# A nanobody against the catalytic subunit of molybdopterin synthase

A tryptophan on a strand near the C terminus is the most distinctive residue of this site on the molybdopterin synthase catalytic subunit from Verrucomicrobiales. It belongs to a largely hydrophobic patch bordered by polar helical residues. All structures and binding outcomes described here were computed, and none was measured.

Target sequence: MHKLDLFLSNKALENTDPEWNPQFGAELIFWGVVRKIEKGKIIKGIEYSSYEDMAYKIAKNMSDEAFTKFGDHNAKIIHRIGFVPVCKPSVVLRVSTPHSKSSYQLSEWYLDKIKNTLPIWKKFI

Starting nanobody: QVQLAETGGGLVQPGGARTLSCAASESILSIFAMGWYRQAPGKPRELVAEIFVKGGLRYGDSLKGRFTISRDNAANTVNLQMNNLAPEDTALYYCNAIKASPSGAREYWGQGTQVTVSS

Structure prediction before any mutation:
């Protein structure tokens, strides 16, 4: 059993608990937060844009690959679109697994995929 | 419009290796994703490998780690290294490119290059 839910949101990200799966004993949550200094320059925030249909298509293929490598899991990615000011979160990743070891592995793997494959563009403001 | 030209196909013995190359008509650094798909007779087209301009990679499930995709920025090509080839790898191999921006995406295909693994 494996799933990735991707959501692209124009609203501020909130902390919400999921419905836990009775077969999954671990959850890891990662918050990506906009820093004040990026590439040596002070910024006011980051403007995020995306081609959403393509982002969802790419995300659908991710969970099958992740399952092959790391096994059963549920993952949820909420990425903010639009302007995200400094000290506000731009992304939250939640990974639920049967045991804790794979939750660390999957979280690192999914963060790499978000950064390096999703059609989400950023502009420093 | 992006034009794609595949090279490197042909006949190969089982256990052999081959590199496919896809040349693009514009800079591969301006193309969001490029990749290789294959289609054997009577089967659906399937993903072999994909490389994203941002650095990500994706491989099809059936390859058993035998194939590697890479970019050659100097040659402006995307290359597929295929190792330990078997008869089931016989297919028409297509180069694919996706141009994407926040306003939309377009997909482009090459004509394909045949790889035949003789038993």
């Amino acid at each position: 059993m494996h799933k990735l839910d991707l959501f692209l949101s124009n609203k501020a990200l909130e902390n919400t608990d999921p419905e836990w799966n009775p077969q999954f004993g671990a959850e890891l949550i990662f918050w990506g937060v906009v820093r004040k200094i990026e590439k040596g320059k002070i910024i006011k925030g980051i403007e995020y844009s995306s081609y959403e249909d393509m982002a969802y298509k790419i995300a659908k293929n991710m969970s099958d690959e992740a399952f092959t490598k790391f096994g059963d899991h549920n993952a949820k990615i909420i990425h903010r679109i639009g302007f995200v000011p400094v000290c506000k979160p731009s992304v939250v990743l939640r990974v639920s697994t049967p045991h804790s070891k794979s939750s660390y592995q999957l979280s690192e793997w999914y963060l790499d995929k978000i950064k390096n494959t999703l059609p989400i563009w950023k502009k420093f403001i | 419009q992006v034009q794609l030209a595949e090279t490197g196909g042909g006949l190969v013995q089982p256990g052999g290796a081959r590199t496919l190359s896809c040349a693009a008509s514009e800079s591969i650094l301006s193309i969001f994703a490029m990749g290789w798909y294959r289609q054997a007779p009577g089967k659906p087209r399937e993903l072999v490998a994909e490389i994203f301009v941002k650095g990500g990679l994706r491989y099809g499930d059936s390859l058993k780690g035998r194939f590697t995709i890479s970019r050659d920025n100097a040659a402006n090509t995307v290359n597929l290294q295929m190792n330990n080839l078997a008869p089931e790898d016989t297919a028409l191999y297509y180069c694919n490119a996706i141009k994407a921006s926040p306003s939309g995406a377009r997909e482009y295909w090459g004509q394909g290059t045949q790889v035949t693994v003789s038993s």

Residues are numbered sequentially along each chain, without an antibody numbering scheme. In the starting model, the binder's Phe32 in CDR1 lay against the target's Met54, Ile58, Leu118 and Pro119. CDR2 ran alongside target residues Lys113 to Ile120, where the binder's Lys54 hydrogen-bonded to the backbone. CDR3 reached the target's Ser49, Tyr51, Met54 and Trp121. Each variant was made from the best design so far and compared with it.

1. Phe52Ala was predicted to be severely damaging. The CDR2 phenylalanine had rested against the target's Thr117, and with alanine the binder could no longer be placed reliably. A lone methyl group probably could not cover the surface that the ring had buried.

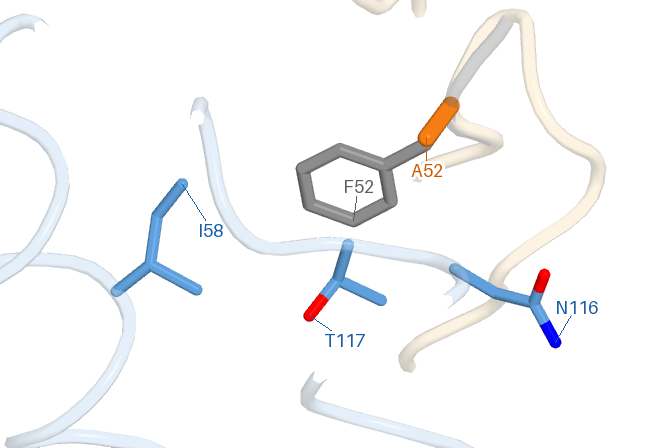
Phe52Ala laid onto the earlier pose near Ile58, Asn116 and Thr117, with the old side chain gray, the new one orange and target residues blue. In every panel, a dashed line is a polar contact in that particular model; the text counts only contacts that most of the models share.

2. Arg58Ile with Ile98Tyr was predicted to bind far worse. Arg58 in CDR2 had touched the target's Asn61, and Ile98 in CDR3 its Met54. One edit removed a charge beside a polar residue and the other added bulk, but with no dependable complex their effects could not be separated.

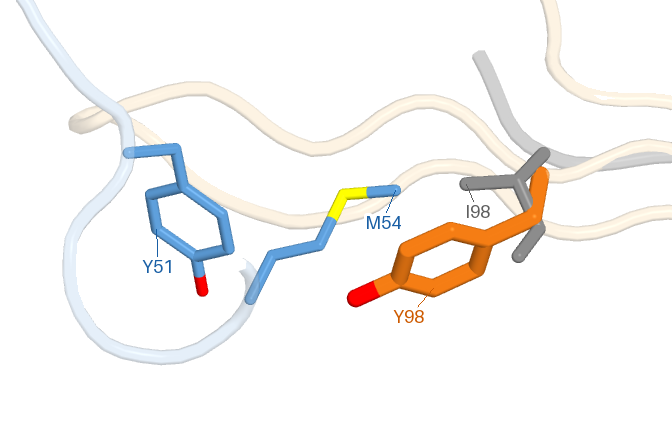
Ile98Tyr laid onto the earlier pose near the target's Tyr51 and Met54.

3. With Phe52Leu and Arg58Thr, predicted binding was much weaker. The original side chains had met the target's Thr117 and Asn61, respectively, and the variant had no well-defined position. Leucine is hydrophobic but lacks a flat ring, and threonine lacks arginine's reach. Either loss could have been responsible.

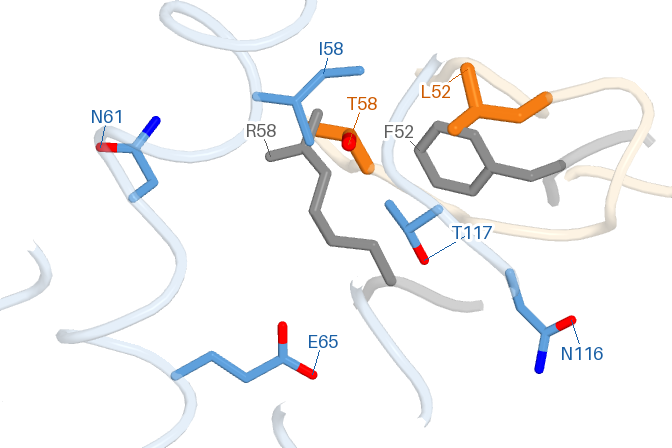
Phe52Leu and Arg58Thr with the target's Ile58, Asn61, Glu65, Asn116 and Thr117.

4. Ala100Leu was predicted to be tolerated, with little net change. Alanine had touched the target's Met54 and Trp121, whereas leucine lay against Met54 and Tyr51. Elsewhere in CDR3, Pro102 lost the target's Ser49 and Trp121, and Ala105 lost Tyr51. The added hydrophobic contact may have just offset these losses, and the starting design was retained.

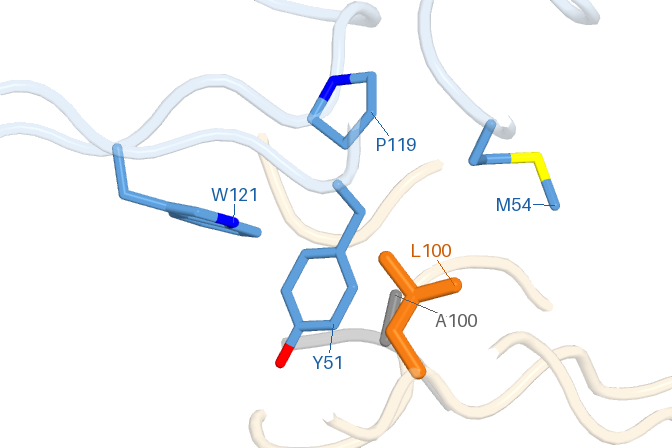
Ala100Leu with the target's Tyr51, Met54, Pro119 and Trp121.

5. Ser101Thr underperformed in silico. Serine had grazed the target's Tyr51 and Trp121, while threonine grazed only Tyr51. The binder's Arg58 gained contact with the target's Glu65 and Ala100 with Tyr51, but Ala100 and Pro102 both left Trp121, and Pro102 also left Ser49. In this version of the loop, the cost may have come from uncovering the tryptophan.

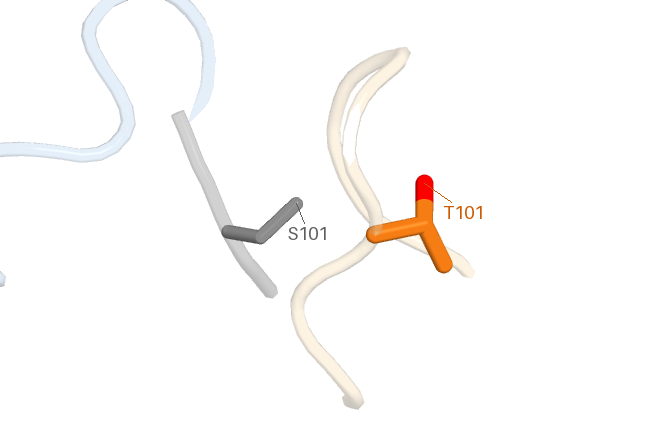
Ser101Thr with the old binder laid onto the new pose and no target residue close enough to be drawn.

6. Ile98Phe greatly reduced predicted binding. Isoleucine had sat against the target's Met54, and phenylalanine gave no credible bound arrangement. Aromatic rings often pair well with methionine, so the likelier problem was space or loop shape. The same explanation could apply to the tyrosine in variant 2.

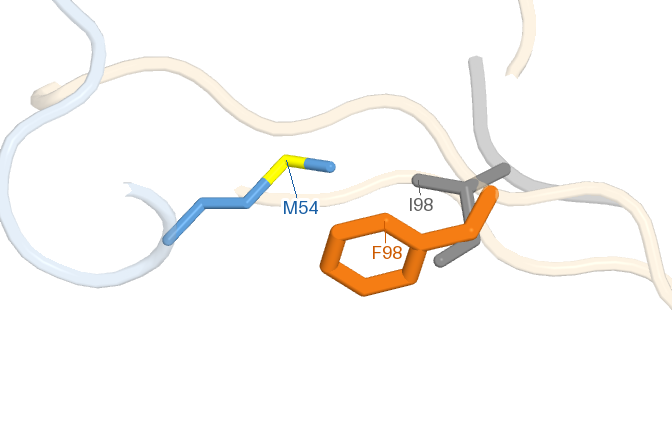
Ile98Phe laid onto the earlier pose beside the target's Met54.

7. Ala105Ile was predicted to bind worse. Alanine had contacted the target's Tyr51, whereas isoleucine met Met54. The binder's Ala100 shifted from Trp121 to Tyr51, and Pro102 lost Ser49 and Trp121. The larger side chain appeared to change how CDR3 sat, again at the expense of the tryptophan.

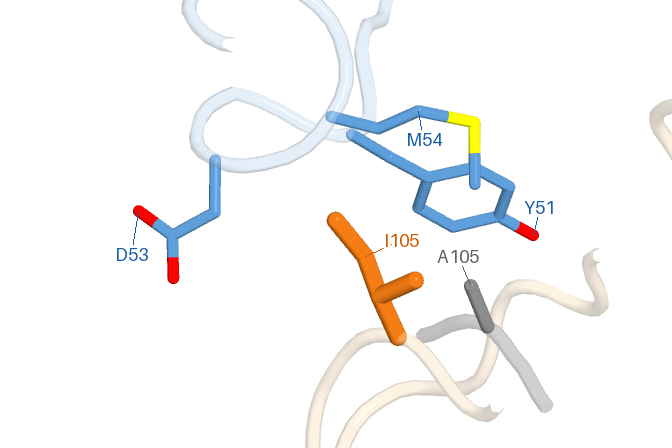
Ala105Ile with the target's Tyr51, Asp53 and Met54.

8. Phe52Ser with Leu57Ile was predicted to be highly damaging. Phe52 had covered the target's Thr117, and the backbone of Leu57 had hydrogen-bonded to its Lys113, but the variant's placement was uncertain. Losing the ring was a plausible cause in view of variant 1, although isoleucine's branch next to the backbone may also have contributed.

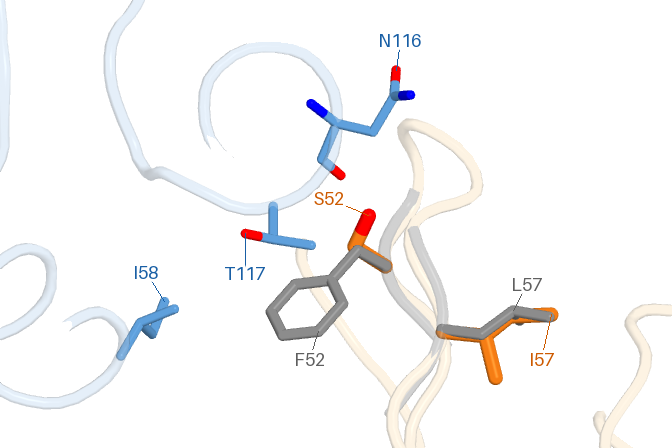
Phe52Ser and Leu57Ile laid onto the earlier pose near the target's Ile58, Asn116 and Thr117.

9. Ser101Ile with Pro102Leu underperformed by a wide margin in silico. Serine had lightly touched the target's Tyr51 and Trp121, and proline had lain against Ser49 and Trp121. No trustworthy complex emerged. Adding bulk while removing proline's backbone constraint may have reshaped CDR3, though neither edit was tested alone.

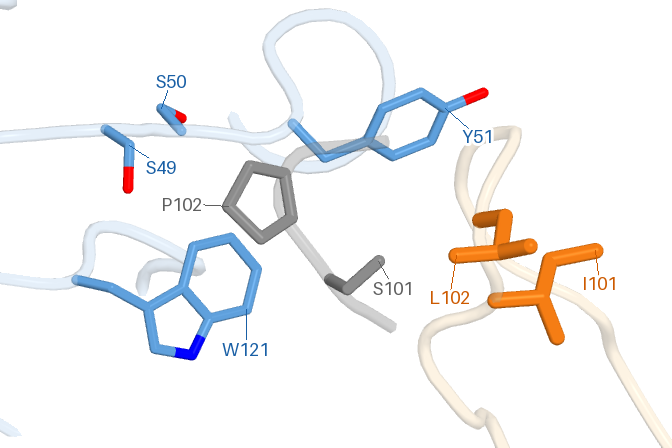
Ser101Ile and Pro102Leu laid onto the earlier pose near the target's Ser49, Ser50, Tyr51 and Trp121.

10. Phe52Tyr with Ala100Leu was predicted to be advantageous. Tyrosine kept phenylalanine's contact with the target's Thr117 and also reached Ile58. Leucine kept alanine's contacts with Met54 and Trp121 and added Tyr51, although the binder's Pro102 and Ala105 lost their close packing. Since Ala100Leu alone had been neutral, the gain probably came from tyrosine or from the pair acting together. This became the best design so far, and both edits were carried forward.

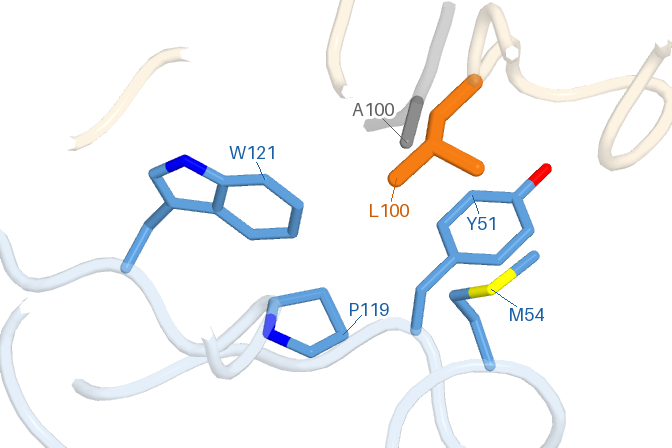
Ala100Leu with the target's Tyr51, Met54, Pro119 and Trp121.

11. With Ser101Thr and Ala105Leu, predicted binding was weaker. In the best design so far, the backbone of Ser101 hydrogen-bonded to the target's Tyr51, but threonine here only brushed that residue. Ala105 had skimmed the target's Met54, while leucine lay against Tyr51 and bonded to it through its backbone. These new contacts brought no net benefit, and the pair was not kept.

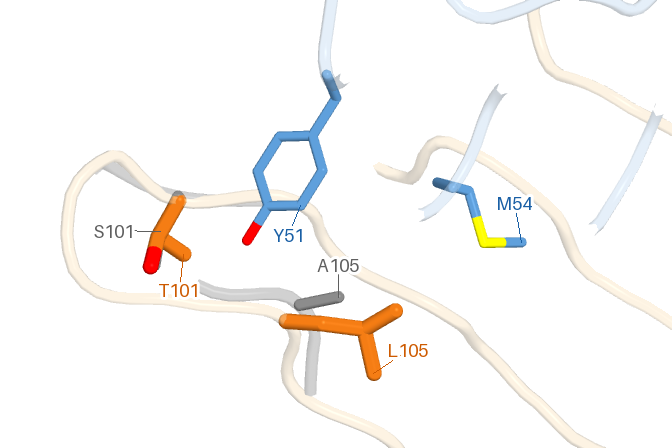
Ser101Thr and Ala105Leu with the target's Tyr51 and Met54.

12. Arg106Lys left predicted binding essentially unchanged. Neither side chain made lasting contact with the target, and the edit preserved the positive charge, so there was probably little for the interface to register. Arginine was retained.

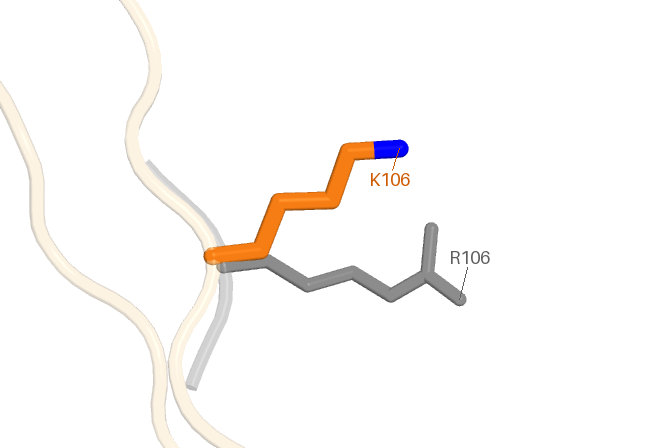
Arg106Lys with no target residue close enough to be drawn.

13. Gly55Ile was predicted to bind far worse. This CDR2 glycine had made only glancing contact with the target's Asn116, yet replacing it left the binder without a reliable placement. Glycine can adopt backbone angles that are unfavorable for isoleucine, so its role may have been to shape the turn.

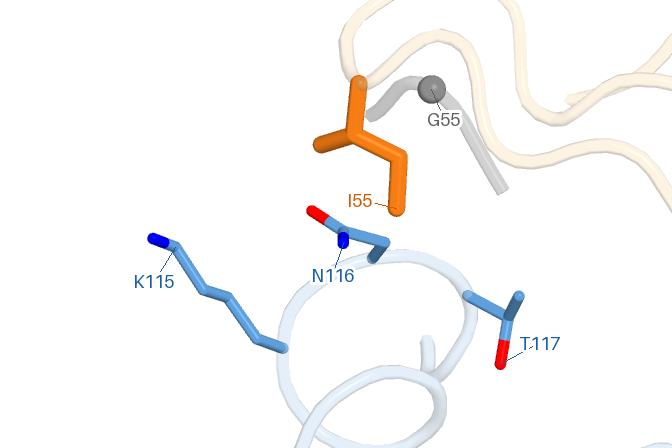
Gly55Ile laid onto the earlier pose near the target's Lys115, Asn116 and Thr117.

14. Gly56Glu with Leu57Ile sharply reduced predicted binding. Gly56 had formed a hydrogen bond between its backbone and that of the target's Asn116, and Leu57 had bonded to Lys113. No convincing complex remained. Both edits could have disturbed this close backbone approach, and the result did not distinguish between them.

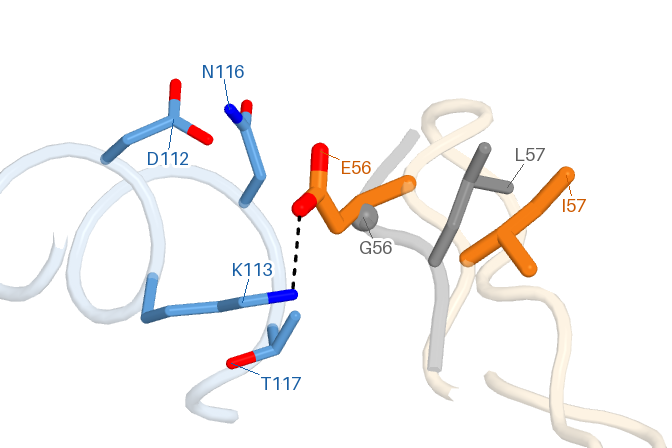
Gly56Glu and Leu57Ile with the target's Asp112, Lys113, Asn116 and Thr117.

15. Gly56Gln was predicted to be very damaging. The model could not settle on a complex, so the backbone bond to the target's Asn116 could not be traced. Because glutamine is neutral and Leu57 was intact, the result pointed to side-chain bulk or backbone geometry, which could also account for variant 14.

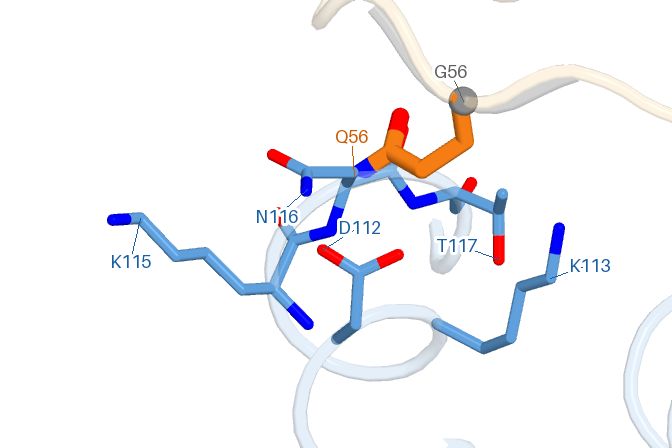
Gly56Gln laid onto the earlier pose near the target's Asp112, Lys113, Lys115, Asn116 and Thr117.

16. Ser101Thr outperformed the best design so far in silico. Threonine kept serine's backbone hydrogen bond to the target's Tyr51, and the backbone of Ala105 gained a bond to the same residue, while Arg58 lost contact with the target's Asn61. Threonine may have steadied the loop now that Leu100 covered Trp121. The contrast with variant 5 suggested a dependence on Tyr52, Leu100 or both, and the contrast with variant 11 implicated Ala105Leu in that setback. The edit was kept.

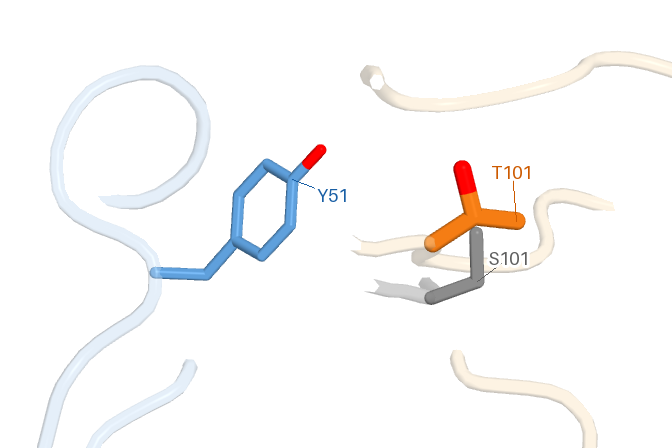
Ser101Thr with the target's Tyr51.

Variant 16, carrying Phe52Tyr, Ala100Leu and Ser101Thr, was the best design overall. It was predicted to bind far better than the starting nanobody, although its interface was modelled with only moderate confidence.

Final nanobody: QVQLAETGGGLVQPGGARTLSCAASESILSIFAMGWYRQAPGKPRELVAEIYVKGGLRYGDSLKGRFTISRDNAANTVNLQMNNLAPEDTALYYCNAIKLTPSGAREYWGQGTQVTVSS

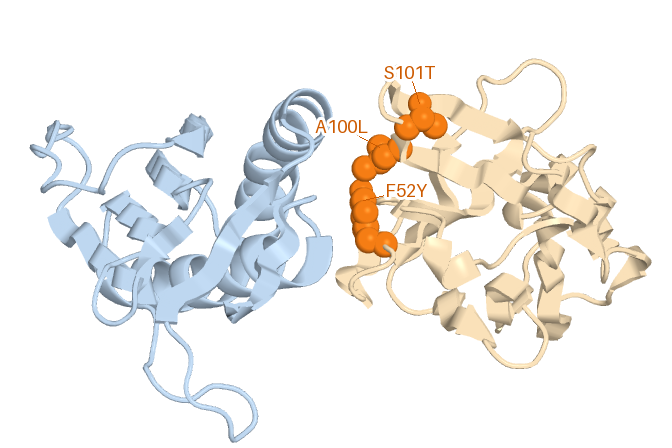
The final complex, with the target pale blue, the binder pale orange and side chains that differ from the start as orange spheres.

For this target, the predictions favored hydrophobic cover from the binder's Phe32, over Met54, Ile58, Pro119 and Trp121, and from Leu100, over Tyr51, Met54 and Trp121. They also favored an aromatic ring at binder position 52 against the target's Thr117, with tyrosine in the best combination. In CDR2, Lys54 bonded to the target backbone at Lys115, Leu118 and Ile120, while the backbones of Gly56 and Leu57 engaged Asn116 and Lys113. Phe32 and Lys54 were never edited, so their importance was inferred from contacts alone. In CDR3, the backbones of Thr101, Gly104 and Ala105 bonded to the target's Tyr51, and threonine was favored only once Tyr52 and Leu100 were present.

The predictions argued against removing the ring at binder position 52, replacing Gly55 or Gly56, putting an aromatic residue at 98, or enlarging Ala105. Edits to Leu57, Arg58 and Pro102 were tested only in pairs, all unfavorable, so their individual requirements remained unresolved.